# Designing an antibody Fv against an MbcA/ParS/Xre antitoxin

A tryptophan ends the target sequence, offering a large aromatic ring beside a lysine. The target is an MbcA/ParS/Xre antitoxin family protein from Pseudomonadaceae, possibly one domain of it. Every structure and outcome here is computed, and none is measured.

Target: MLLALLWDKAWPSQGKPKWISTRRVRALAKAVNQSAIEIFGNQKETERWLKAPNKALGGNSPASLCKTEDGAIQVRRVLHAVKW

Starting design: VH: EVQLVESGGGLIQPGGSLRLSCVVSGFDSDAYFLSWIRQAPGKGLEWVSVIGPGGSTSYADSVKGRFTISRDSSQNTLYLQMNSLRAEDTAVYYCARGAGPLNAWGQGTLVTVSS VL: DIQMTQSPSPLSASVGDRVTITCQASQDIGNKLNWYQQKPGKAPKLLIHDASSLHAGVPSRFSGSGSGTDFTFTISSLQPEDIATYYCQQFKNGRYTFGGGTKVEIK

The two are predicted to dock like this:
């Protein structure tokens, strides 16, 4: 998972290189997954949460949002609130 | 301001049933982990049950099969349905918020199970 | 479930003393351990979370350390208002277990 550099997806947006954004998205998604496992206590419950529509995320699932940098940041913020 | 308020405690005979309520305010109950913790008179704290975002539940072995945690998001209320009550269920019951660390607690409601 | 063994109980100390309370888990729980203070007739109050992180608004004389199975809670200089019972609590697997508690008394 960590070695998958998907720089050939969409032609890059203006600004920072696409492969930097892809690497950051993967890092954020991995951090979200690890944090969720620690909060929910096991992989089964983590997957349930990640895949379910979420009201704090406008009805989007956390998993679907973790495909973009902004989405993954939003999920991480919601997950932090869930812990507390 | 985050607040949790328990109610529904009282005196009940062994074998009876009782439902506790915990009305929460200052947050959306659906978005958080909520737990019941109990404390028998003069004794330590014992975790009873937790319900997470999305409805996953877990129970202490001592209550599994007899107690059911649930919530009603439209009323921002957590419930504990207690069936087949025993003398050892006598305790103050607290509701609390948090995914592991419990950083907000109610004041508790006393349940007494006695003949 | 994971058992938590807490010691000492009870504990008597003088104002100004360094107070140390320990918890031992029956299996490795990483840093998934919290400490609470409870005064008579009151709900518990979170002091330390994730073994060593001081909760917001908690005085700095309280601290925690440890990981794995052995954890320590310390009050660096005991104050009269610290008379209470202290509990550890593990949360490794989404199921919680409290230690038996340590009642701290002033001599």
């Amino acid at each position: 998972m960590l070695l998958a550099l998907l720089w050939d997806k969409a032609w890059p947006s203006q600004g920072k290189p696409k492969w930097i954004s892809t690497r950051r998205v993967r890092a954020l998604a991995k951090a979200v997954n690890q944090s969720a496992i620690e909060i929910f206590g096991n992989q089964k419950e983590t997957e349930r949460w990640l895949k379910a529509p979420n009201k704090a995320l406008g009805g989007n699932s956390p998993a679907s949002l973790c495909k973009t940098e902004d989405g993954a940041i939003q999920v991480r913020r919601v997950l932090h609130a869930v812990k507390w | 301001e985050v607040q949790l308020v328990e109610s529904g405690g009282g005196l009940i005979q062994p074998g009876g049933s009782l439902r506790l309520s915990c009305v929460v305010s200052g947050f959306d109950s659906d978005a958080y982990f909520l737990s019941w913790i109990r404390q028998a008179p003069g004794k330590g704290l014992e975790w009873v049950s937790v319900i997470g975002p999305g409805g996953s539940t877990s129970y202490a072995d001592s209550v599994k099969g007899r107690f059911t945690i649930s919530r009603d998001s439209s009323q921002n209320t957590l419930y504990l349905q207690m069936n087949s009550l025993r003398a050892e269920d006598t305790a103050v019951y607290y509701c609390a918020r948090g995914a592991g660390p419990l950083n907000a607690w109610g004041q508790g409601t006393l349940v007494t199970v006695s003949s | 479930d994971i058992q938590m063994t807490q010691s000492p109980s009870p504990l008597s100390a003088s104002v100004g003393d360094r107070v140390t309370i320990t918890c031992q888990a029956s299996q490795d729980i990483g840093n998934k351990l919290n400490w609470y203070q409870q005064k008579p007739g009151k709900a518990p109050k979170l002091l330390i979370h994730d073994a060593s992180s001081l909760h917001a608004g908690v005085p700095s004389r309280f601290s925690g350390s440890g990981s794995g199975t052995d954890f320590t809670f310390t009050i660096s200089s005991l104050q009269p208002e610290d008379i209470a019972t202290y509990y550890c609590q593990q949360f490794k697997n989404g199921r919680y277990t409290f230690g038996g508690g340590t009642k701290v008394e002033i001599k």

Numbering is sequential along each chain. Binder residues are marked heavy or light, and all others are the target's. Each candidate is compared with the template, the best design so far.

## Heavy G98R and N103L

What do two swaps in CDR-H3 do?

Prediction: The pair is expected to hurt greatly. Heavy G98 grazes K83 and W84, and heavy N103 rests against W84. The candidate has no reliable pose, and neither swap can be blamed alone.

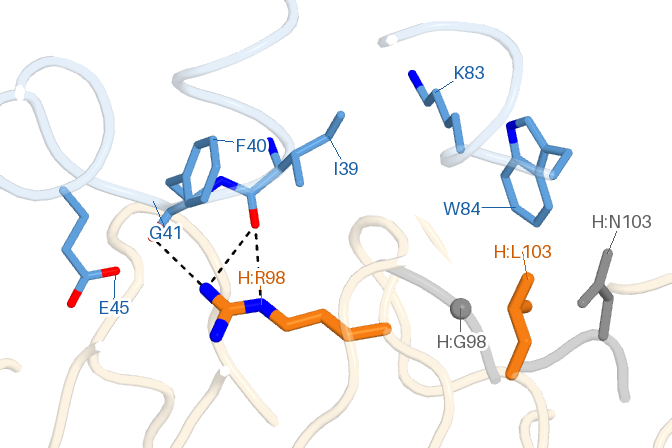
Heavy G98R and N103L with target K83 and W84; old side chains are gray, new ones orange and target residues blue. Each close-up shows one of several predicted models, with close polar atoms joined by dashes; some don't hold up in repeat predictions, and the text doesn't count them.

## Light D50P and H55Y

How do proline and tyrosine fare in CDR-L2?

Prediction: This candidate is predicted to bind far worse. Light D50 forms a salt bridge with K83, while light H55 only brushes W84. No dependable pose emerges. Losing the charge pair is a plausible cause, though untested alone.

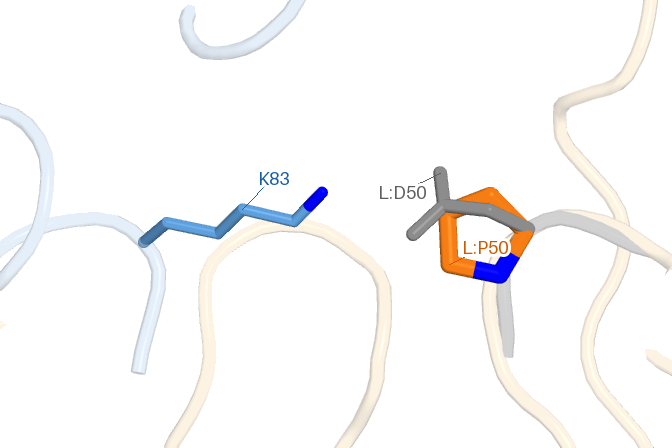
Light D50P with target K83, laid onto the earlier design's pose.

## Heavy Y32F

Does this CDR-H1 hydroxyl matter?

Prediction: Essentially no change is expected. Both rings lie against W84, suggesting that the hydroxyl adds little. The template keeps tyrosine.

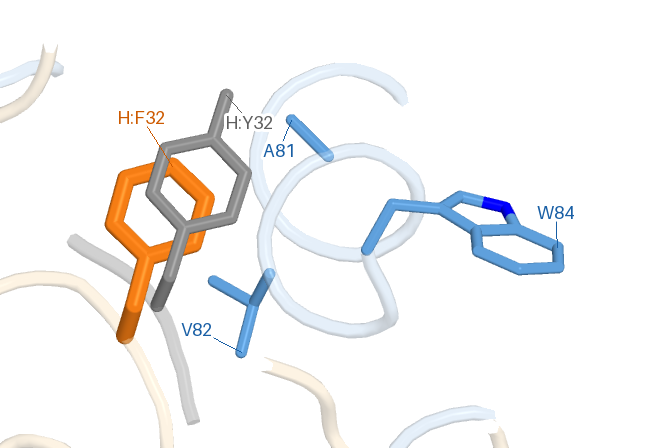
Heavy Y32F with target A81, V82 and W84.

## Heavy G54A

What does an added methyl do in CDR-H2?

Prediction: The swap is expected to enhance affinity. Glycine makes no lasting contact, whereas alanine meets R48 and W49 and hydrogen-bonds to E45 through backbone. Heavy S56 also gains a backbone bond with E45, though heavy F33 leaves I39. The loop probably sits more snugly against this helix. This becomes the template.

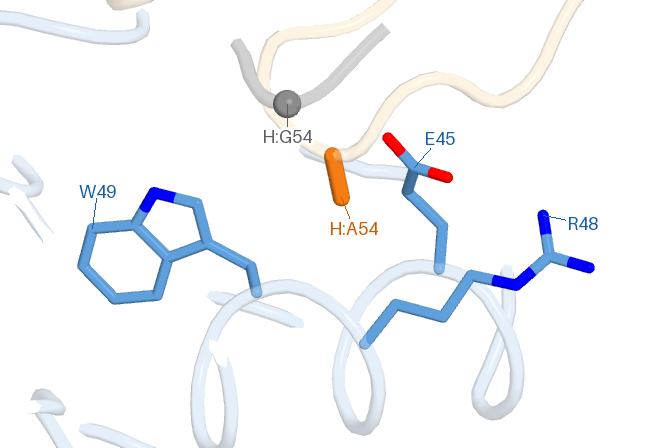
Heavy G54A with target E45, R48 and W49.

## Heavy A31L and N103A

What if one side chain grows and another shrinks?

Prediction: Together they are expected to help. In CDR-H1, heavy A31 skims V82, while leucine reaches K55, perhaps using its hydrocarbon stem. Heavy A103 keeps the asparagine's contact with W84. The credit cannot be divided, and both swaps carry forward.

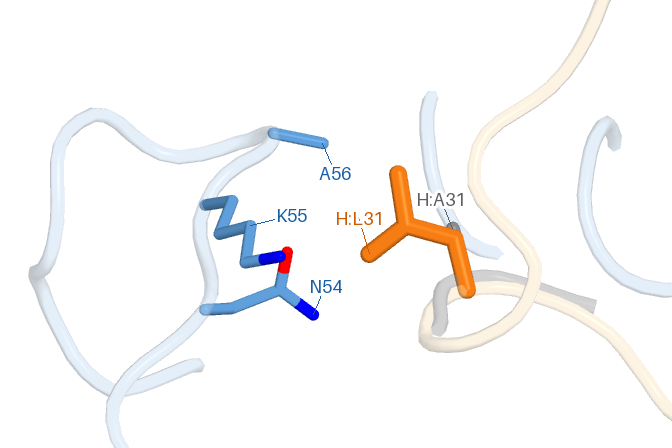
Heavy A31L with target N54, K55 and A56.

## Heavy G52F and A99S

What follows from adding a ring to CDR-H2 and a hydroxyl to CDR-H3?

Prediction: The candidate is predicted to bind better. Heavy G52 hardly reaches E45, but phenylalanine covers both F40 and E45. Heavy S99 retains alanine's packing and backbone pairing with K83, adds a hydrogen bond to that backbone, and touches I39.

Heavy D30, F33 and P53 gain contacts with K55, I39 and F40 respectively. Heavy P53 and A54 leave W49, and heavy A54 loses its E45 bond. Either swap could explain the gain, and both join the template.

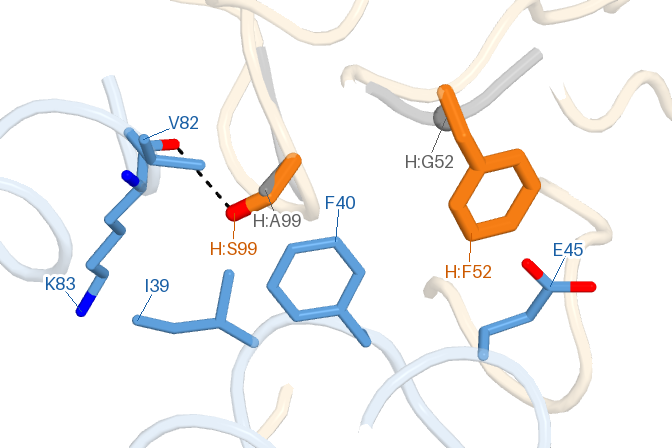
Heavy A99S and G52F with target I39, F40, E45 and K83.

## Heavy Y32V and G98V

How do two valines fare?

Prediction: A large reduction in affinity is expected. Heavy Y32 lies against V82 and W84, with heavy G98 at the edge of K83 and W84. The candidate's placement is uncertain. Losing the ring or crowding the glycine site could be responsible.

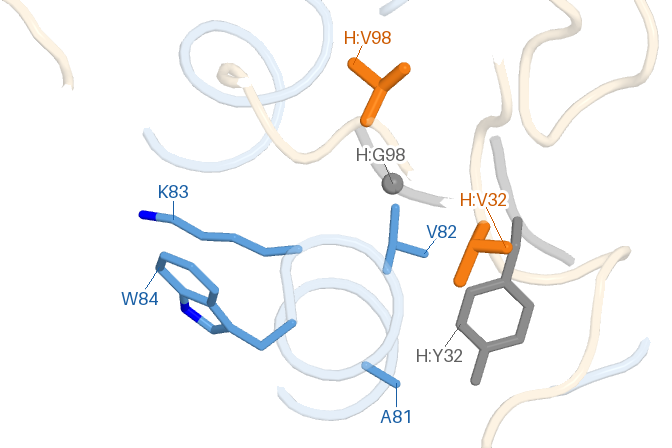
Heavy Y32V and G98V with target V82, K83 and W84.

## Heavy F52Y and R97K

What do two conservative swaps change?

Prediction: Binding is predicted to stay about level. Tyrosine still covers F40 and E45. In CDR-H3, lysine, like arginine, lies along W84 and hydrogen-bonds to its backbone. Heavy Y32 shifts from W84 to A81. Neither swap is kept.

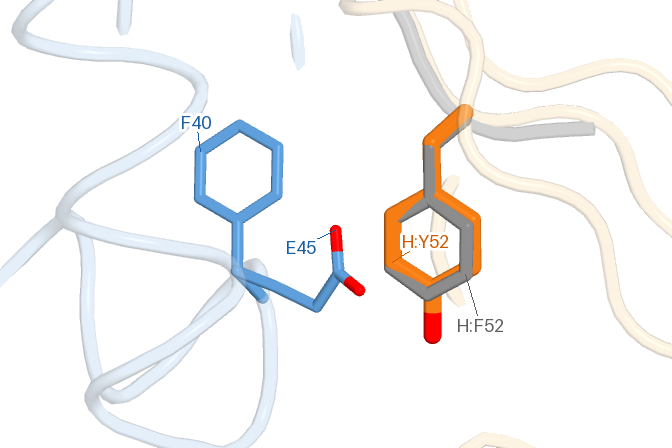
Heavy F52Y with target F40 and E45.

## Heavy R97L

Can leucine stand in for arginine?

Prediction: It is expected to hurt severely. No trustworthy pose is found. Leucine's side chain cannot supply the hydrogen bond to W84, so a long, positive donor probably matters here.

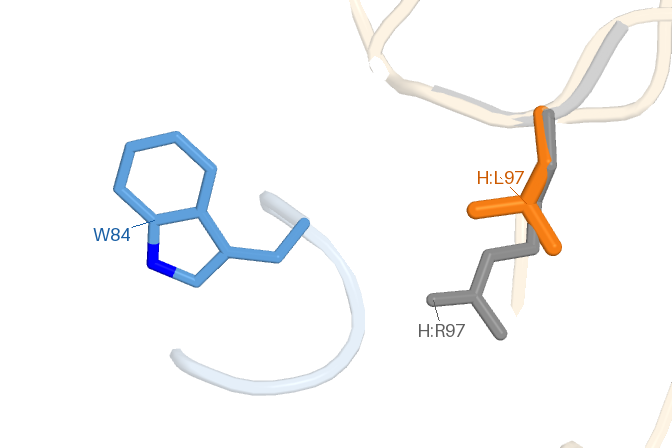
Heavy R97L with target W84.

## Heavy S99D

What does an acid beside K83 do?

Prediction: The swap is expected to reduce affinity sharply. Aspartate keeps the I39 and K83 packing and the backbone pairing, but loses serine's extra bond and forms no salt bridge. Heavy Y32 leaves V82. Since alanine also lacked that bond, burying a charge may be the greater cost.

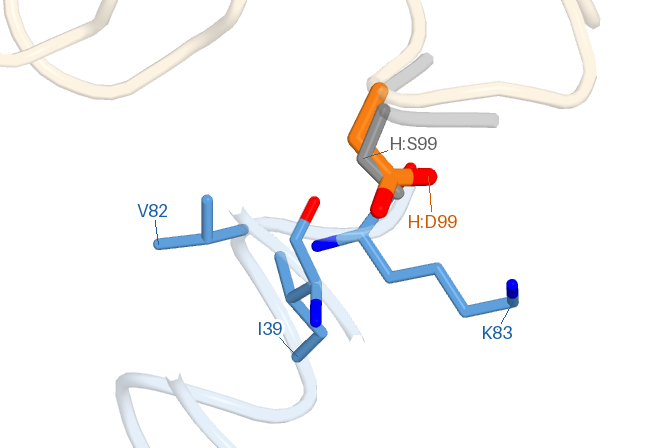
Heavy S99D with target I39, V82 and K83.

## Heavy L31A and S56G

What happens when two side chains are trimmed?

Prediction: The expected effect is neutral. Heavy L31, by now against A56, gives way to an alanine that skims V82. Glycine loses serine's hydrogen bonds to E45 and R48, while heavy A54 regains W49. The lost contacts seem dispensable or compensated. The template stands.

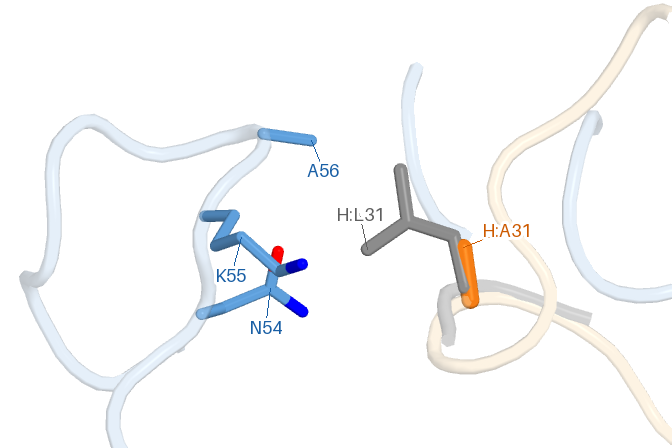
Heavy L31A with target N54, K55 and A56.

## Heavy R97V and G98L

How do adjacent hydrophobic swaps fare?

Prediction: Much worse binding is predicted. Valine loses arginine's hold on W84, and leucine, like glycine, only grazes it. Heavy F33 replaces heavy Y32 against W84, and heavy S99 loses I39 and its backbone pairing with K83. Given heavy R97L, removing arginine may be explanation enough.

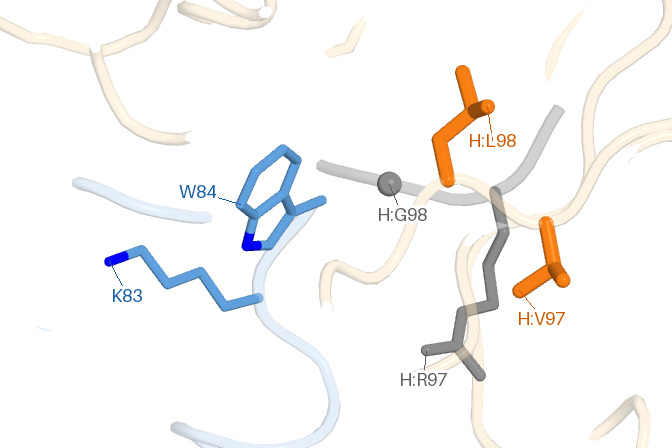
Heavy G98L and R97V with target K83 and W84.

## Heavy P53W

What does a large ring do at this CDR-H2 position?

Prediction: This swap is expected to hurt badly. Tryptophan keeps proline's F40 contact and adds W49 and A52, while light K32 no longer sits near the like-charged K83. These contacts do not explain the loss; proline may be shaping the loop.

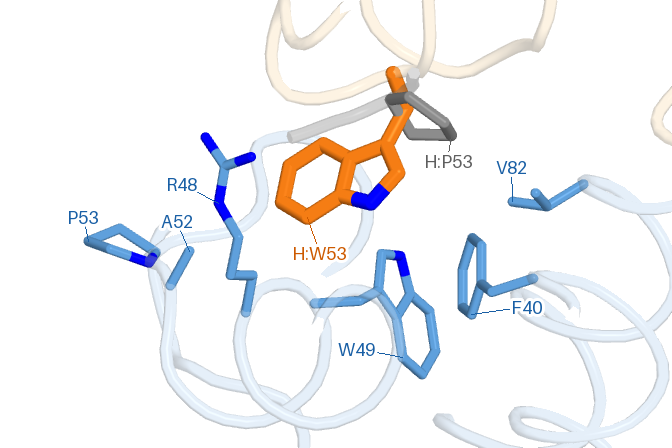
Heavy P53W with target F40, W49 and A52.

## Heavy P53V

What about a side chain nearer proline's size?

Prediction: Valine is predicted to bind far worse. It trades F40 for W49 and V82. Heavy D30 loses its K55 packing, heavy S56 its R48 bond, and heavy S99 its I39 contact. With both replacements faring poorly, proline's backbone constraint is a likelier explanation than size.

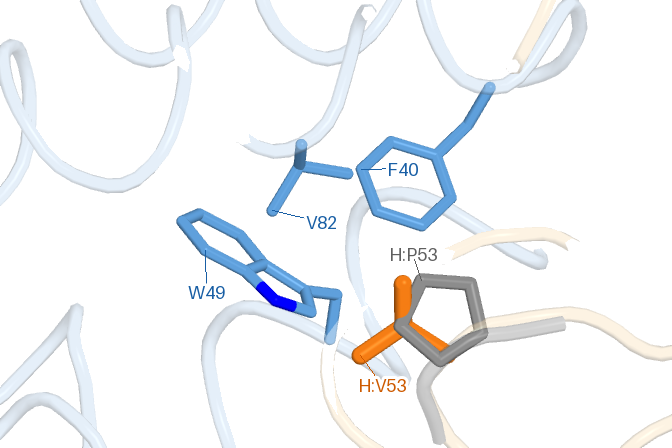
Heavy P53V with target F40, W49 and V82.

## Heavy R97S

Can a short polar residue replace arginine?

Prediction: Affinity is expected to fall steeply. Serine scarcely reaches W84 and loses the backbone bond, while heavy Y32 moves from W84 to A81. Polarity without reach appears insufficient.

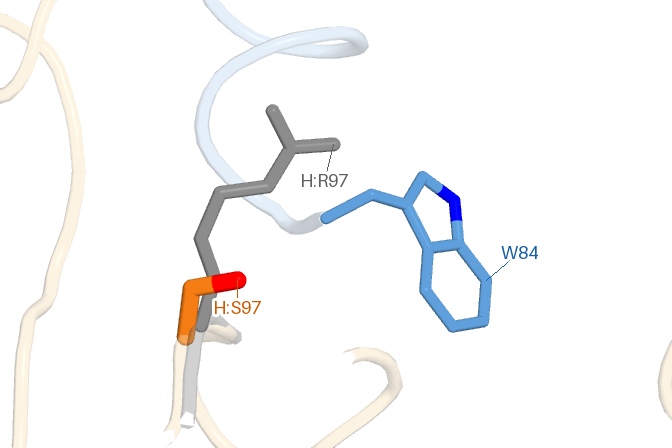
Heavy R97S with target W84.

## The best design

The best design carries heavy A31L, G52F, G54A, A99S and N103A. It is predicted to bind far better than the start, with a confidently modelled interface.

Final design: VH: EVQLVESGGGLIQPGGSLRLSCVVSGFDSDLYFLSWIRQAPGKGLEWVSVIFPAGSTSYADSVKGRFTISRDSSQNTLYLQMNSLRAEDTAVYYCARGSGPLAAWGQGTLVTVSS VL: DIQMTQSPSPLSASVGDRVTITCQASQDIGNKLNWYQQKPGKAPKLLIHDASSLHAGVPSRFSGSGSGTDFTFTISSLQPEDIATYYCQQFKNGRYTFGGGTKVEIK

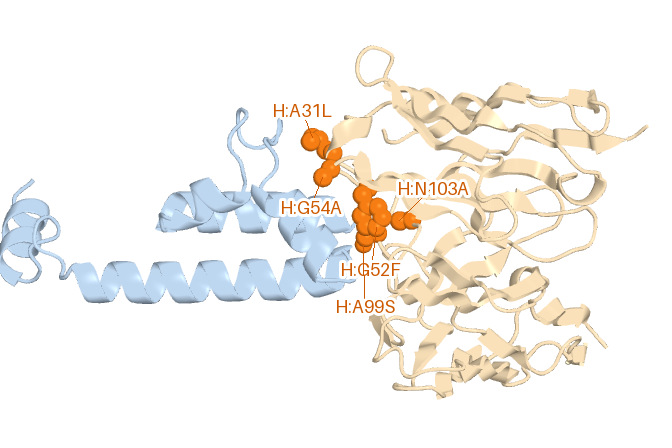
The final complex, with the target pale blue, the binder pale orange and changed side chains as orange spheres.

## What this target wants

The predictions favor surrounding W84 with an aromatic at heavy 32, a long positive donor at heavy 97, and packing from heavy P101, heavy A103 and light H49. K83 pairs with light D50 and with a small, uncharged residue at heavy 99, serine in the best design.

Around I39, F40 and E45, they favor aromatics at heavy 33 and 52, proline at heavy 53 and alanine at heavy 54. Heavy D28 and D30 complement K55, and light K32 complements E38.

They argue against short or nonpolar residues at heavy 97, aspartate at heavy 99 and replacing heavy P53. Enlarging heavy G98 or removing light D50 also looks risky, though each was tested only alongside another swap.